The starting design is an antibody Fv that sits against an archaeal Archease domain-containing protein, mostly on the target's loops, with further contact on a helix and nearby strands.

Target sequence: MAQPYRFLEHRADILFEAEGKDFKEALSNSALAMFSVIGKAEGKEKVKEKVKIKEKGENKEQLVVYFLSKLLSEMDTREIVFSSVKIEKLDEGKMEIEATALGENVRPKFSVKAVTFHELQVKEDKKGCTIRVLLDV

Starting design: VH: EVQLVQSGAEVKKPGESLKISCKGSGYTFTDYNIGWVRQMPGKGLEWMGIIDPEIGVIRYSPSFQGQVTISADKSITTAYLQWSSLKASDTAMYYCARYNFEFGKDTIHWGQGTLVTVSS VL: DIVMTQTPLSSPVTLGQPASISCRSSQSLRYRKGINFLYWLQQRPGQPPRLLIYEASNRDSGVPDRFSGSGAGTDFTLKISRVEAEDVGVYYCMQLKQIPYTFGGGTKVEIK

Co-folded model of the target and the binder:
């Protein structure tokens, strides 16, 4: 209950569900879940790097995977771990997203090879949104 | 002072279950991962797996996947290693270790070890 | 998996003489900015392992300066400049670059 995401049992890879009051919040929390697997980026002495990203999908499921994959790619390329993300713009009509992530140069604790479509779910109802993602490790 | 205090030595028979513990103190338990290392008599060190007690994610060495269960109870700052059915080949010293993911000193801190003896 | 190959398996040494231990990894342990995810451990008889050297070349707190680590990429060396009686034990290299984490087979240092 202290975190807006939880990790589910999976034999080989890492499976999580993230929750929010709407799709935007659940997607932000999905990113935080992925970041928490990769590292513990909260050192006060670390220089924070600001990274802007844009992504587009054909539907919400594709947007989830492409957005998380872009964040993952940026962390790998820059050799940083993100500690926060802010979705600046989410256009659900066009399925376009713009976001800013903050990261630090820390040692990664677990590798993530890919964000996958396998077991991917986006569930929305009047209580909120739940996003389920399988990370290939 | 960082301490990892493991439960005492165990003498068991094949087929019995066992759960050994590693209690951490002197640091924020959820900020670090706890791993387990096996050392068979007269042999080297073998990494078994690791748990992140903050998020509950567990990673096993392929050699130990399905052979043991790693868990933690963050409310009592304790990690566990568990067998459902011991074999004589499980006779070994088992170390827990705390992993620091910041660069620099204190990368790994070791518990004192728990000797597990499994014999008929 | 990253295989760690350690030589020699046994290093009998006269007191006060140097010892040198080699560790080779099957993949580069180098991280960006020149950091190598290579660590040296000492295990004295009857004791748990102890961290000696972190990130290939840096001594952990309380480690005497007769211990030094060097190397990069796939080839690393631990040296003891003047072996003392308390240095008897088994030395392991360890990589923390990727899971599963792996150890060298160990080198037993003993007084002859």
């Amino acid at each position: 209950m202290a975190q807006p995401y939880r990790f589910l049992e999976h034999r080989a890879d890492i499976l999580f569900e993230a929750e929010g009051k709407d799709f935007k919040e659940a997607l932000s929390n999905s990113a935080l879940a992925m970041f928490s697997v990769i590292g513990k980026a909260e050192g006060k002495e670390k220089v924070k790097e600001k990274v802007k990203i844009k992504e587009k999908g054909e539907n919400k499921e594709q947007l989830v995977v492409y957005f998380l994959s872009k964040l993952l790619s940026e962390m790998d390329t820059r050799e940083i771990v993100f500690s926060s993300v802010k979705i600046e713009k989410l256009d659900e009509g066009k399925m376009e997203i713009e976001a800013t992530a903050l990261g630090e140069n820390v040692r990664p604790k677990f590798s993530v090879k890919a964000v996958t479509f396998h077991e991917l779910q986006v569930k929305e109802d009047k209580k909120g949104c739940t996003i389920r993602v399988l990370l290939d490790v | 002072e960082v301490q990892l205090v493991q439960s005492g030595a165990e003498v068991k028979k094949p087929g019995e279950s066992l759960k050994i513990s590693c209690k951490g103190s002197g640091y924020t338990f959820t900020d670090y991962n706890i791993g387990w290392v096996r050392q068979m008599p007269g042999k080297g060190l073998e990494w078994m797996g690791i748990i992140d007690p903050e998020i509950g994610v567990i990673r096993y060495s392929p050699s130990f996947q399905g052979q043991v269960t790693i868990s933690a109870d963050k409310s009592i700052t304790t990690a566990y290693l568990q067998w459902s059915s011991l074999k004589a080949s499980d006779t070994a010293m088992y170390y827990c270790a705390r992993y620091n993911f910041e660069f620099g000193k204190d990368t790994i801190h070791w518990g004192q070890g728990t000797l597990v003896t499994v014999s008929s | 998996d990253i295989v760690m190959t350690q030589t020699p398996l046994s290093s009998p040494v006269t007191l006060g003489q140097p010892a040198s231990i080699s560790c080779r990894s099957s993949q580069s342990l180098r991280y960006r900015k020149g950091i190598n995810f290579l660590y040296w451990l000492q295990q004295r008889p009857g004791q748990p392992p102890r961290l000696l050297i972190y990130e290939a070349s840096n001594r952990d707190s309380g480690v005497p300066d007769r211990f030094s680590g060097s190397g990069a990429g796939t080839d690393f060396t631990l040296k003891i400049s003047r072996v003392e009686a308390e240095d008897v034990g088994v030395y392991y290299c360890m990589q923390l670059k990727q899971i599963p984490y792996t150890f060298g087979g160990g080198t037993k240092v003993e007084i002859k």

All structures here are predicted, and each mutation's effect is inferred from a computed rating of the interface, with nothing measured. Binder residues carry H: or L: for the heavy or light chain, and target residues have no prefix. Numbering runs sequentially along each chain and follows no antibody scheme.

The center of the site is the target loop from Asn105 to Phe110. H:Ile50, H:Asp52, H:Val57, H:Arg59 and L:Ile99 gather around Phe110, while H:Phe101, H:Phe103, L:Phe37 and L:Leu96 surround Arg107. H:Asp52 also forms salt bridges with Lys40 and Lys109. On one flank, H:Ile55 rests against Phe7, Ser36 and Val37, and on the other, CDR-L1 meets Glu79.

Each mutant is made from, and compared with, the best design so far, called the template.

## Mutant 1: position L:31

Arginine in place of L:Tyr31 leaves predicted binding about the same. In CDR-L1, the tyrosine lies against Glu79 and Pro108 and hydrogen-bonds to the Glu79 backbone, whereas the arginine forms a salt bridge with Glu79. Elsewhere, H:Asp31 pairs with Lys40, and Arg107 gains a hydrogen bond to the H:Asn100 backbone while losing its bond to L:Leu96 and its packing with H:Phe101. The gains and losses appear to cancel, and the tyrosine stays.

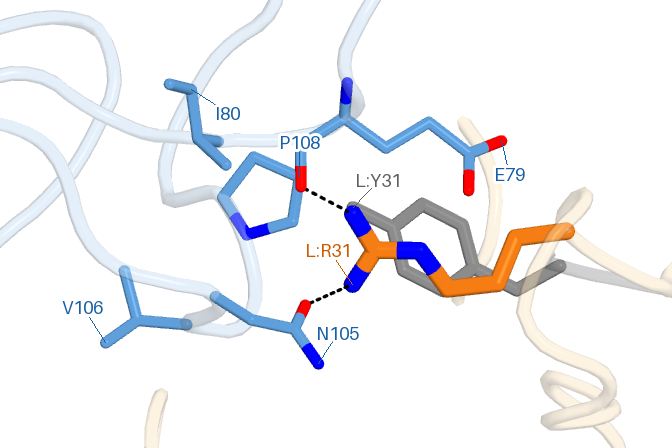
Arginine (orange) in place of L:Tyr31 (gray), with target residues including Glu79 and Pro108 in blue. Throughout, dashed lines are the polar contacts of just the one model drawn; the description keeps to bonds found in a majority of the models.

## Mutant 2: positions H:101, H:103 and L:99

Aspartate in place of H:Phe101, glutamate in place of H:Phe103 and aspartate in place of L:Ile99 are together computed to be highly unfavorable. The CDR-H3 rings cover Val106, Arg107 and Lys109 in the template, and the CDR-L3 isoleucine touches Phe110. The mutant cannot be placed reliably on the target.

Acids might seem suited to a basic loop, but arginine and lysine also have long hydrocarbon stems that favor nonpolar neighbors. Losing that cover is a plausible cause, though no single mutation can be blamed.

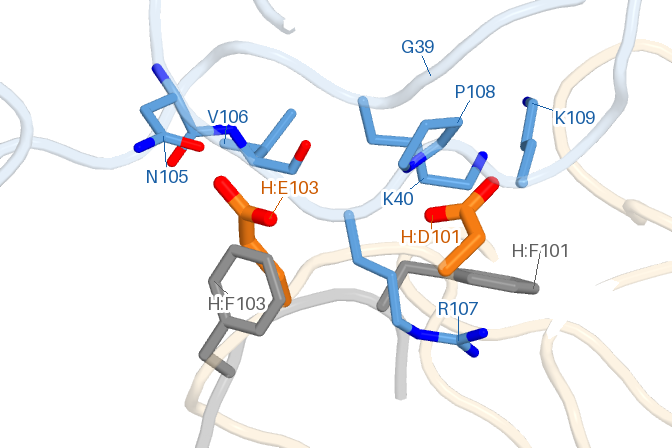
Aspartate in place of H:Phe101 and glutamate in place of H:Phe103, laid onto the template's pose near Val106, Arg107 and Lys109.

## Mutant 3: position H:52

With asparagine in place of H:Asp52, predicted binding is far weaker. This CDR-H2 aspartate sits beside Phe110 and pairs with Lys40 and Lys109. Asparagine has nearly the same shape but no charge, and the prediction no longer settles on a dependable arrangement. The negative charge therefore seems to be what matters here.

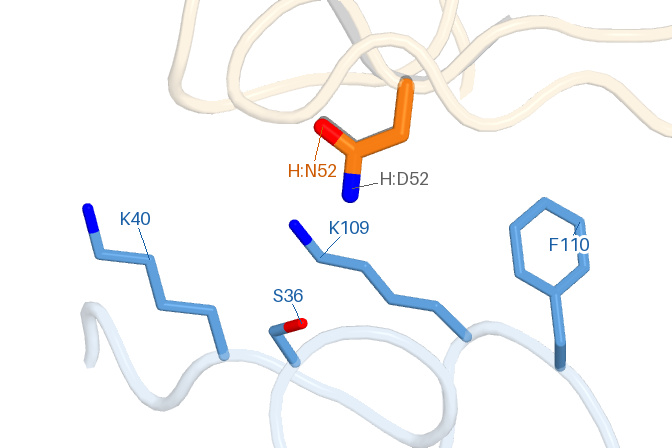
Asparagine in place of H:Asp52, with Lys40, Lys109 and Phe110.

## Mutant 4: position H:59

Glutamate in place of H:Arg59 is predicted to destabilize the complex severely. The arginine, also in CDR-H2, lies along Phe110 and Val137, while the mutant's position is too uncertain to assign contacts. Glutamate is shorter and reverses the charge. Since Val137 ends the target chain, repulsion from its terminal carboxylate may add to the loss of packing.

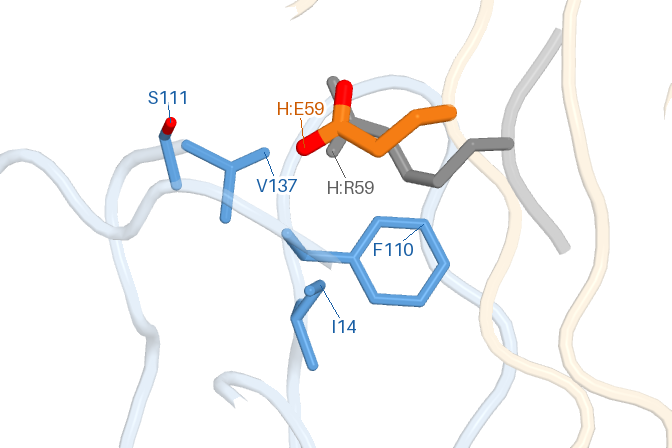
Glutamate in place of H:Arg59, near Phe110 and Val137.

## Mutant 5: positions H:50, L:31 and L:33

The mutant with leucine in place of H:Ile50 and asparagine in place of both L:Tyr31 and L:Lys33 greatly underperforms in silico. In the template, the isoleucine touches Phe110, the tyrosine Glu79 and Pro108, and the lysine Asn105. No trustworthy binding geometry emerges for the mutant. Different branching beside Phe110, shorter side chains in CDR-L1, or both could be responsible.

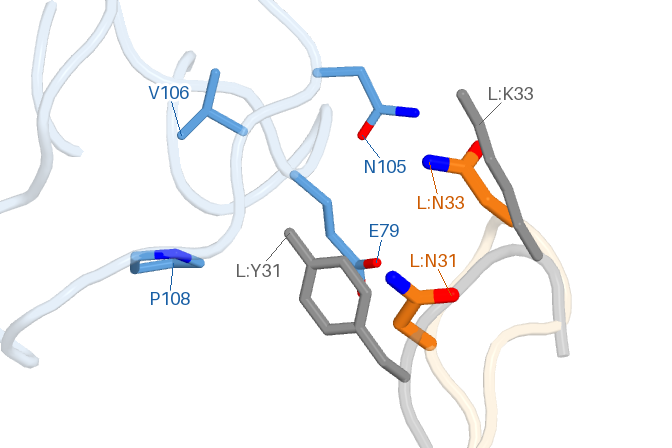
Asparagine in place of both L:Tyr31 and L:Lys33, with Glu79, Asn105 and Pro108.

## Mutant 6: position H:54

Serine in place of H:Glu54 is computed to be neutral, and the template stays. The CDR-H2 glutamate forms a salt bridge with Lys40, whereas serine only grazes Gln3 and Lys40. Compare this with mutant 3: acids that reach the same lysine can differ greatly in value. H:Glu54 may be more exposed to water, where a salt bridge generally contributes little.

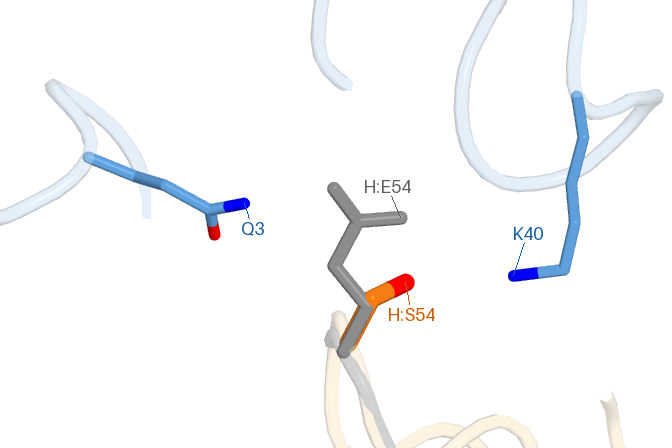
Serine in place of H:Glu54, beside Gln3 and Lys40.

## Mutant 7: position L:99

Threonine in place of L:Ile99 performs on a par with the template in silico and is not kept. The isoleucine reaches Phe110, but the smaller, more polar threonine makes no lasting contact with the target. H:Ile55 also loses touch with Val37. Both contacts appear dispensable in this setting.

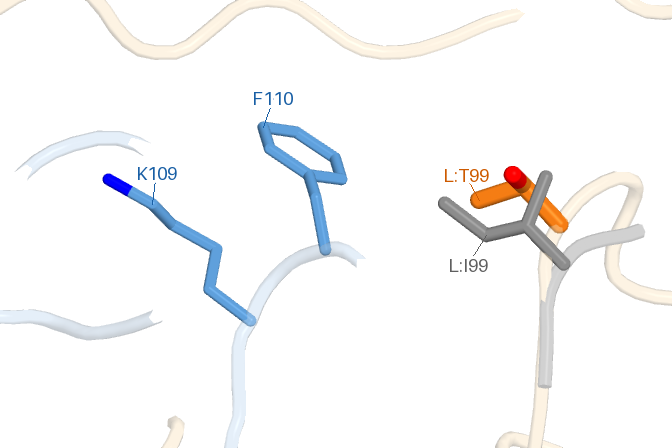
Threonine in place of L:Ile99, with Lys109 and Phe110.

## Mutant 8: positions L:31, L:32 and L:96

Aspartate in place of L:Tyr31, serine in place of L:Arg32 and glycine in place of L:Leu96 give a mutant that is inferior by the score. The aspartate keeps none of the tyrosine's contacts and brings a like charge toward Glu79. The serine hydrogen-bonds to Glu79 but lacks the arginine's packing. Glycine retains the backbone hydrogen bond to Arg107, with no side chain to lay against it. A new bond from L:Tyr39 to Arg107 apparently cannot offset the lost surface.

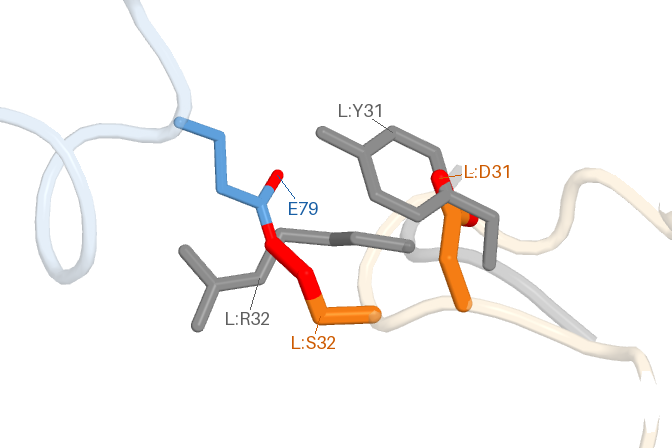
Serine in place of L:Arg32 and aspartate in place of L:Tyr31 near Glu79, with the template laid onto the mutant's pose.

## Mutant 9: position H:59

Predicted binding is weaker with serine in place of H:Arg59. Serine still touches Phe110 but falls short of Val137, and H:Ile55 parts from Val37. New polar contacts form elsewhere, with Lys40, Arg78 and Arg107, without making up the difference. Read alongside mutant 4, this suggests that shortening the side chain has a cost and that a negative charge adds to it.

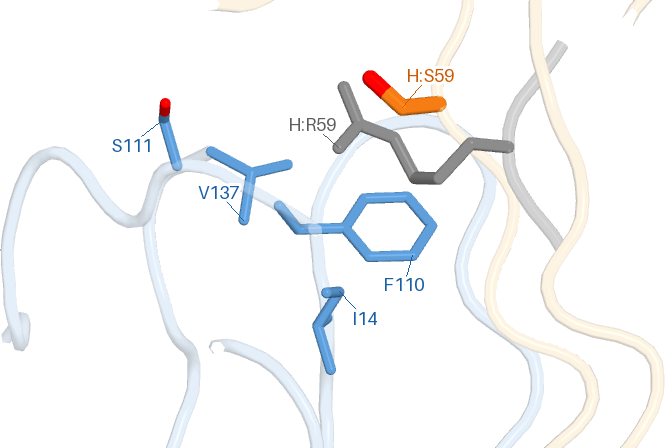
Serine in place of H:Arg59, with Ile14, Phe110 and Val137.

## Mutant 10: positions H:33, H:103 and L:32

With leucine in place of both H:Asn33 and H:Phe103, and serine in place of L:Arg32, the mutant outperforms the template in silico. It becomes the new template, carrying all three mutations forward.

In CDR-H1, the asparagine only brushes Lys40, Lys109 and Phe110, whereas leucine settles against Lys109 and Phe110. H:Leu103 keeps the phenylalanine's contacts with Val106 and Arg107. L:Ser32 stays against Glu79, trading a backbone hydrogen bond to that residue for a bond to Asn105. Better nonpolar cover of the lysine stem and the Phe110 ring is an attractive explanation, but the credit belongs to the set.

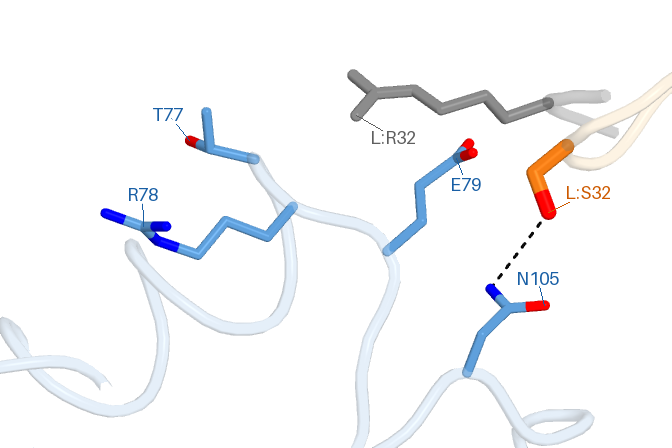
Serine in place of L:Arg32, with Arg78, Glu79 and Asn105.

## Mutant 11: position L:96

Threonine in place of L:Leu96 is predicted to stabilize the complex, and it joins the template. This CDR-L3 position already hydrogen-bonds to Arg107 through its backbone. Threonine keeps that bond and adds one from its hydroxyl, a good partner for the guanidinium group. H:Asp106 also closes against Arg107, and the backbones of H:Asp31 and H:Leu103 gain bonds to Lys40 and Glu42, respectively. The benefit may come from both the added bond and a closer overall fit.

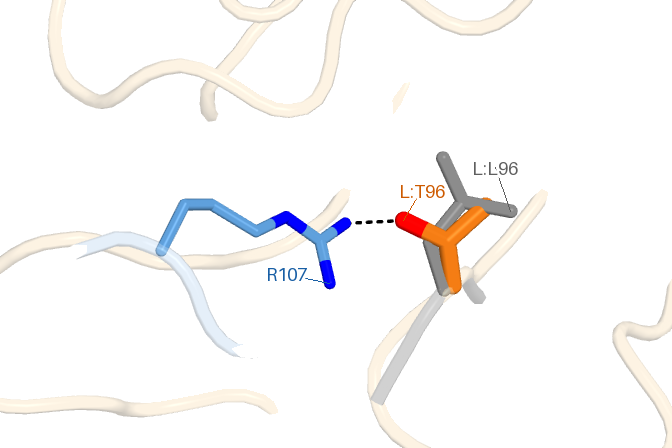
Threonine in place of L:Leu96, next to Arg107.

## Mutant 12: positions H:52, H:59 and H:101

Tryptophan in place of H:Asp52, glutamate in place of H:Arg59 and aspartate in place of H:Phe101 make predicted binding much weaker. The template's residues supply the salt bridge to Lys109 and packing against Arg107, Lys109, Phe110 and Val137. Without them, the model finds no convincing placement. The glutamate was very damaging alone in mutant 4, and a bulky, uncharged ring at H:52 probably compounds the harm.

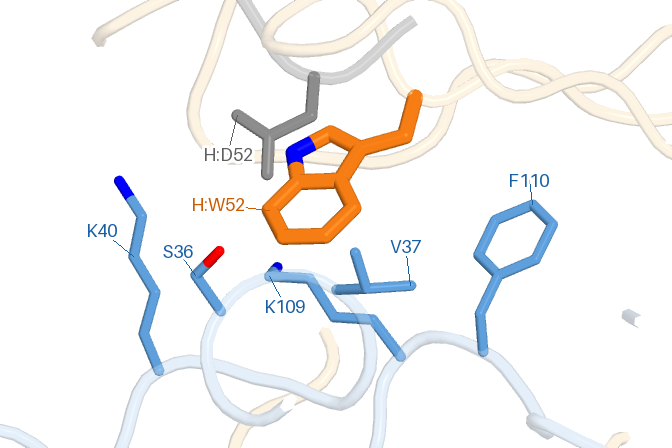
Tryptophan in place of H:Asp52, among Lys40, Lys109 and Phe110.

## Mutant 13: positions H:55, H:59 and L:37

The combination of leucine in place of H:Ile55, histidine in place of H:Arg59 and valine in place of L:Phe37 is far inferior by the score. Leucine preserves the contacts with Phe7 and Ser36. Histidine keeps Val137 but loses Phe110, and valine, in CDR-L1, keeps Arg107 but loses Pro108. The hydrogen bonds from H:Asp31 to Lys40 and from L:Tyr31 to Asn105 also vanish, as does the contact of H:Glu102 with Glu42. Thinner cover of the central loop may be loosening the whole interface.

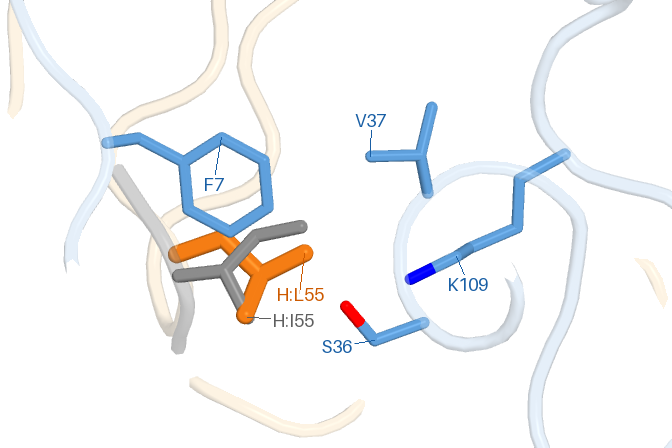
Leucine in place of H:Ile55, with Phe7, Ser36 and Val37.

## Mutant 14: positions H:33, L:32 and L:96

Asparagine in place of H:Leu33, arginine in place of L:Ser32 and leucine in place of L:Thr96, all returns to starting residues, are computed to be strongly unfavorable. The asparagine touches Lys109 but not Phe110. The arginine regains its backbone bond to Glu79 but makes no hydrogen bond to Asn105, and the leucine has no hydroxyl to offer Arg107.

Elsewhere, H:Asp52 recovers Lys40 and the CDR-H3 backbone bonds to Arg107, while hydrogen bonds to Arg11, Lys40 and Glu42 disappear. This mutant differs from the start only by H:Leu103, so that leucine alone cannot account for the template's advantage.

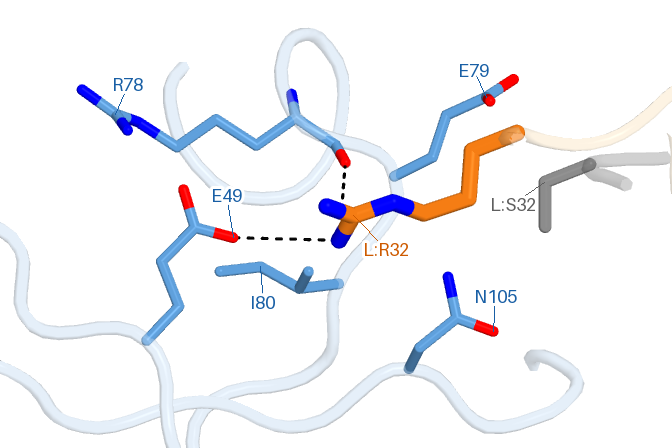
Arginine in place of L:Ser32, near Arg78, Glu79 and Asn105.

## The best design and what the target favors

The best design is mutant 11, which carries H:Leu33, H:Leu103, L:Ser32 and L:Thr96. Its predicted binding is far stronger than that of the starting design, and its interface is modelled with confidence.

Final design: VH: EVQLVQSGAEVKKPGESLKISCKGSGYTFTDYLIGWVRQMPGKGLEWMGIIDPEIGVIRYSPSFQGQVTISADKSITTAYLQWSSLKASDTAMYYCARYNFELGKDTIHWGQGTLVTVSS VL: DIVMTQTPLSSPVTLGQPASISCRSSQSLRYSKGINFLYWLQQRPGQPPRLLIYEASNRDSGVPDRFSGSGAGTDFTLKISRVEAEDVGVYYCMQTKQIPYTFGGGTKVEIK

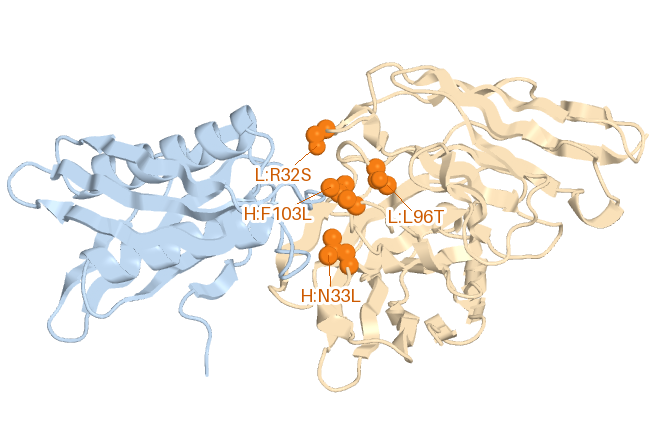
The whole final complex, with the target pale blue, the binder pale orange and side chains that differ from the start as orange spheres.

The predictions favor a binder that encloses the loop from Asn105 to Phe110. Around Phe110, they favor aliphatic side chains at H:33, H:50 and H:57, although these are not tested singly, and the long arginine at H:59, which also reaches Val137. Lys109 calls for a negative charge at H:52. Arg107 is best served by nonpolar cover from H:Phe101, H:Leu103 and L:Phe37, together with the hydroxyl of L:Thr96 and a salt bridge from H:Asp106. Near Glu79 and Asn105, tyrosine and arginine do about equally well at L:31, and serine at L:32 belongs to the favored combination.

H:54 and L:99 tolerate small polar residues, at least in the starting design. The predictions disfavor neutralizing H:Asp52, shortening H:Arg59 or reversing its charge, and combinations that replace the aromatic residues around the central loop with acids or much smaller side chains. Although the site is rich in basic residues, the favored way to meet it is close packing with a few precisely placed polar partners.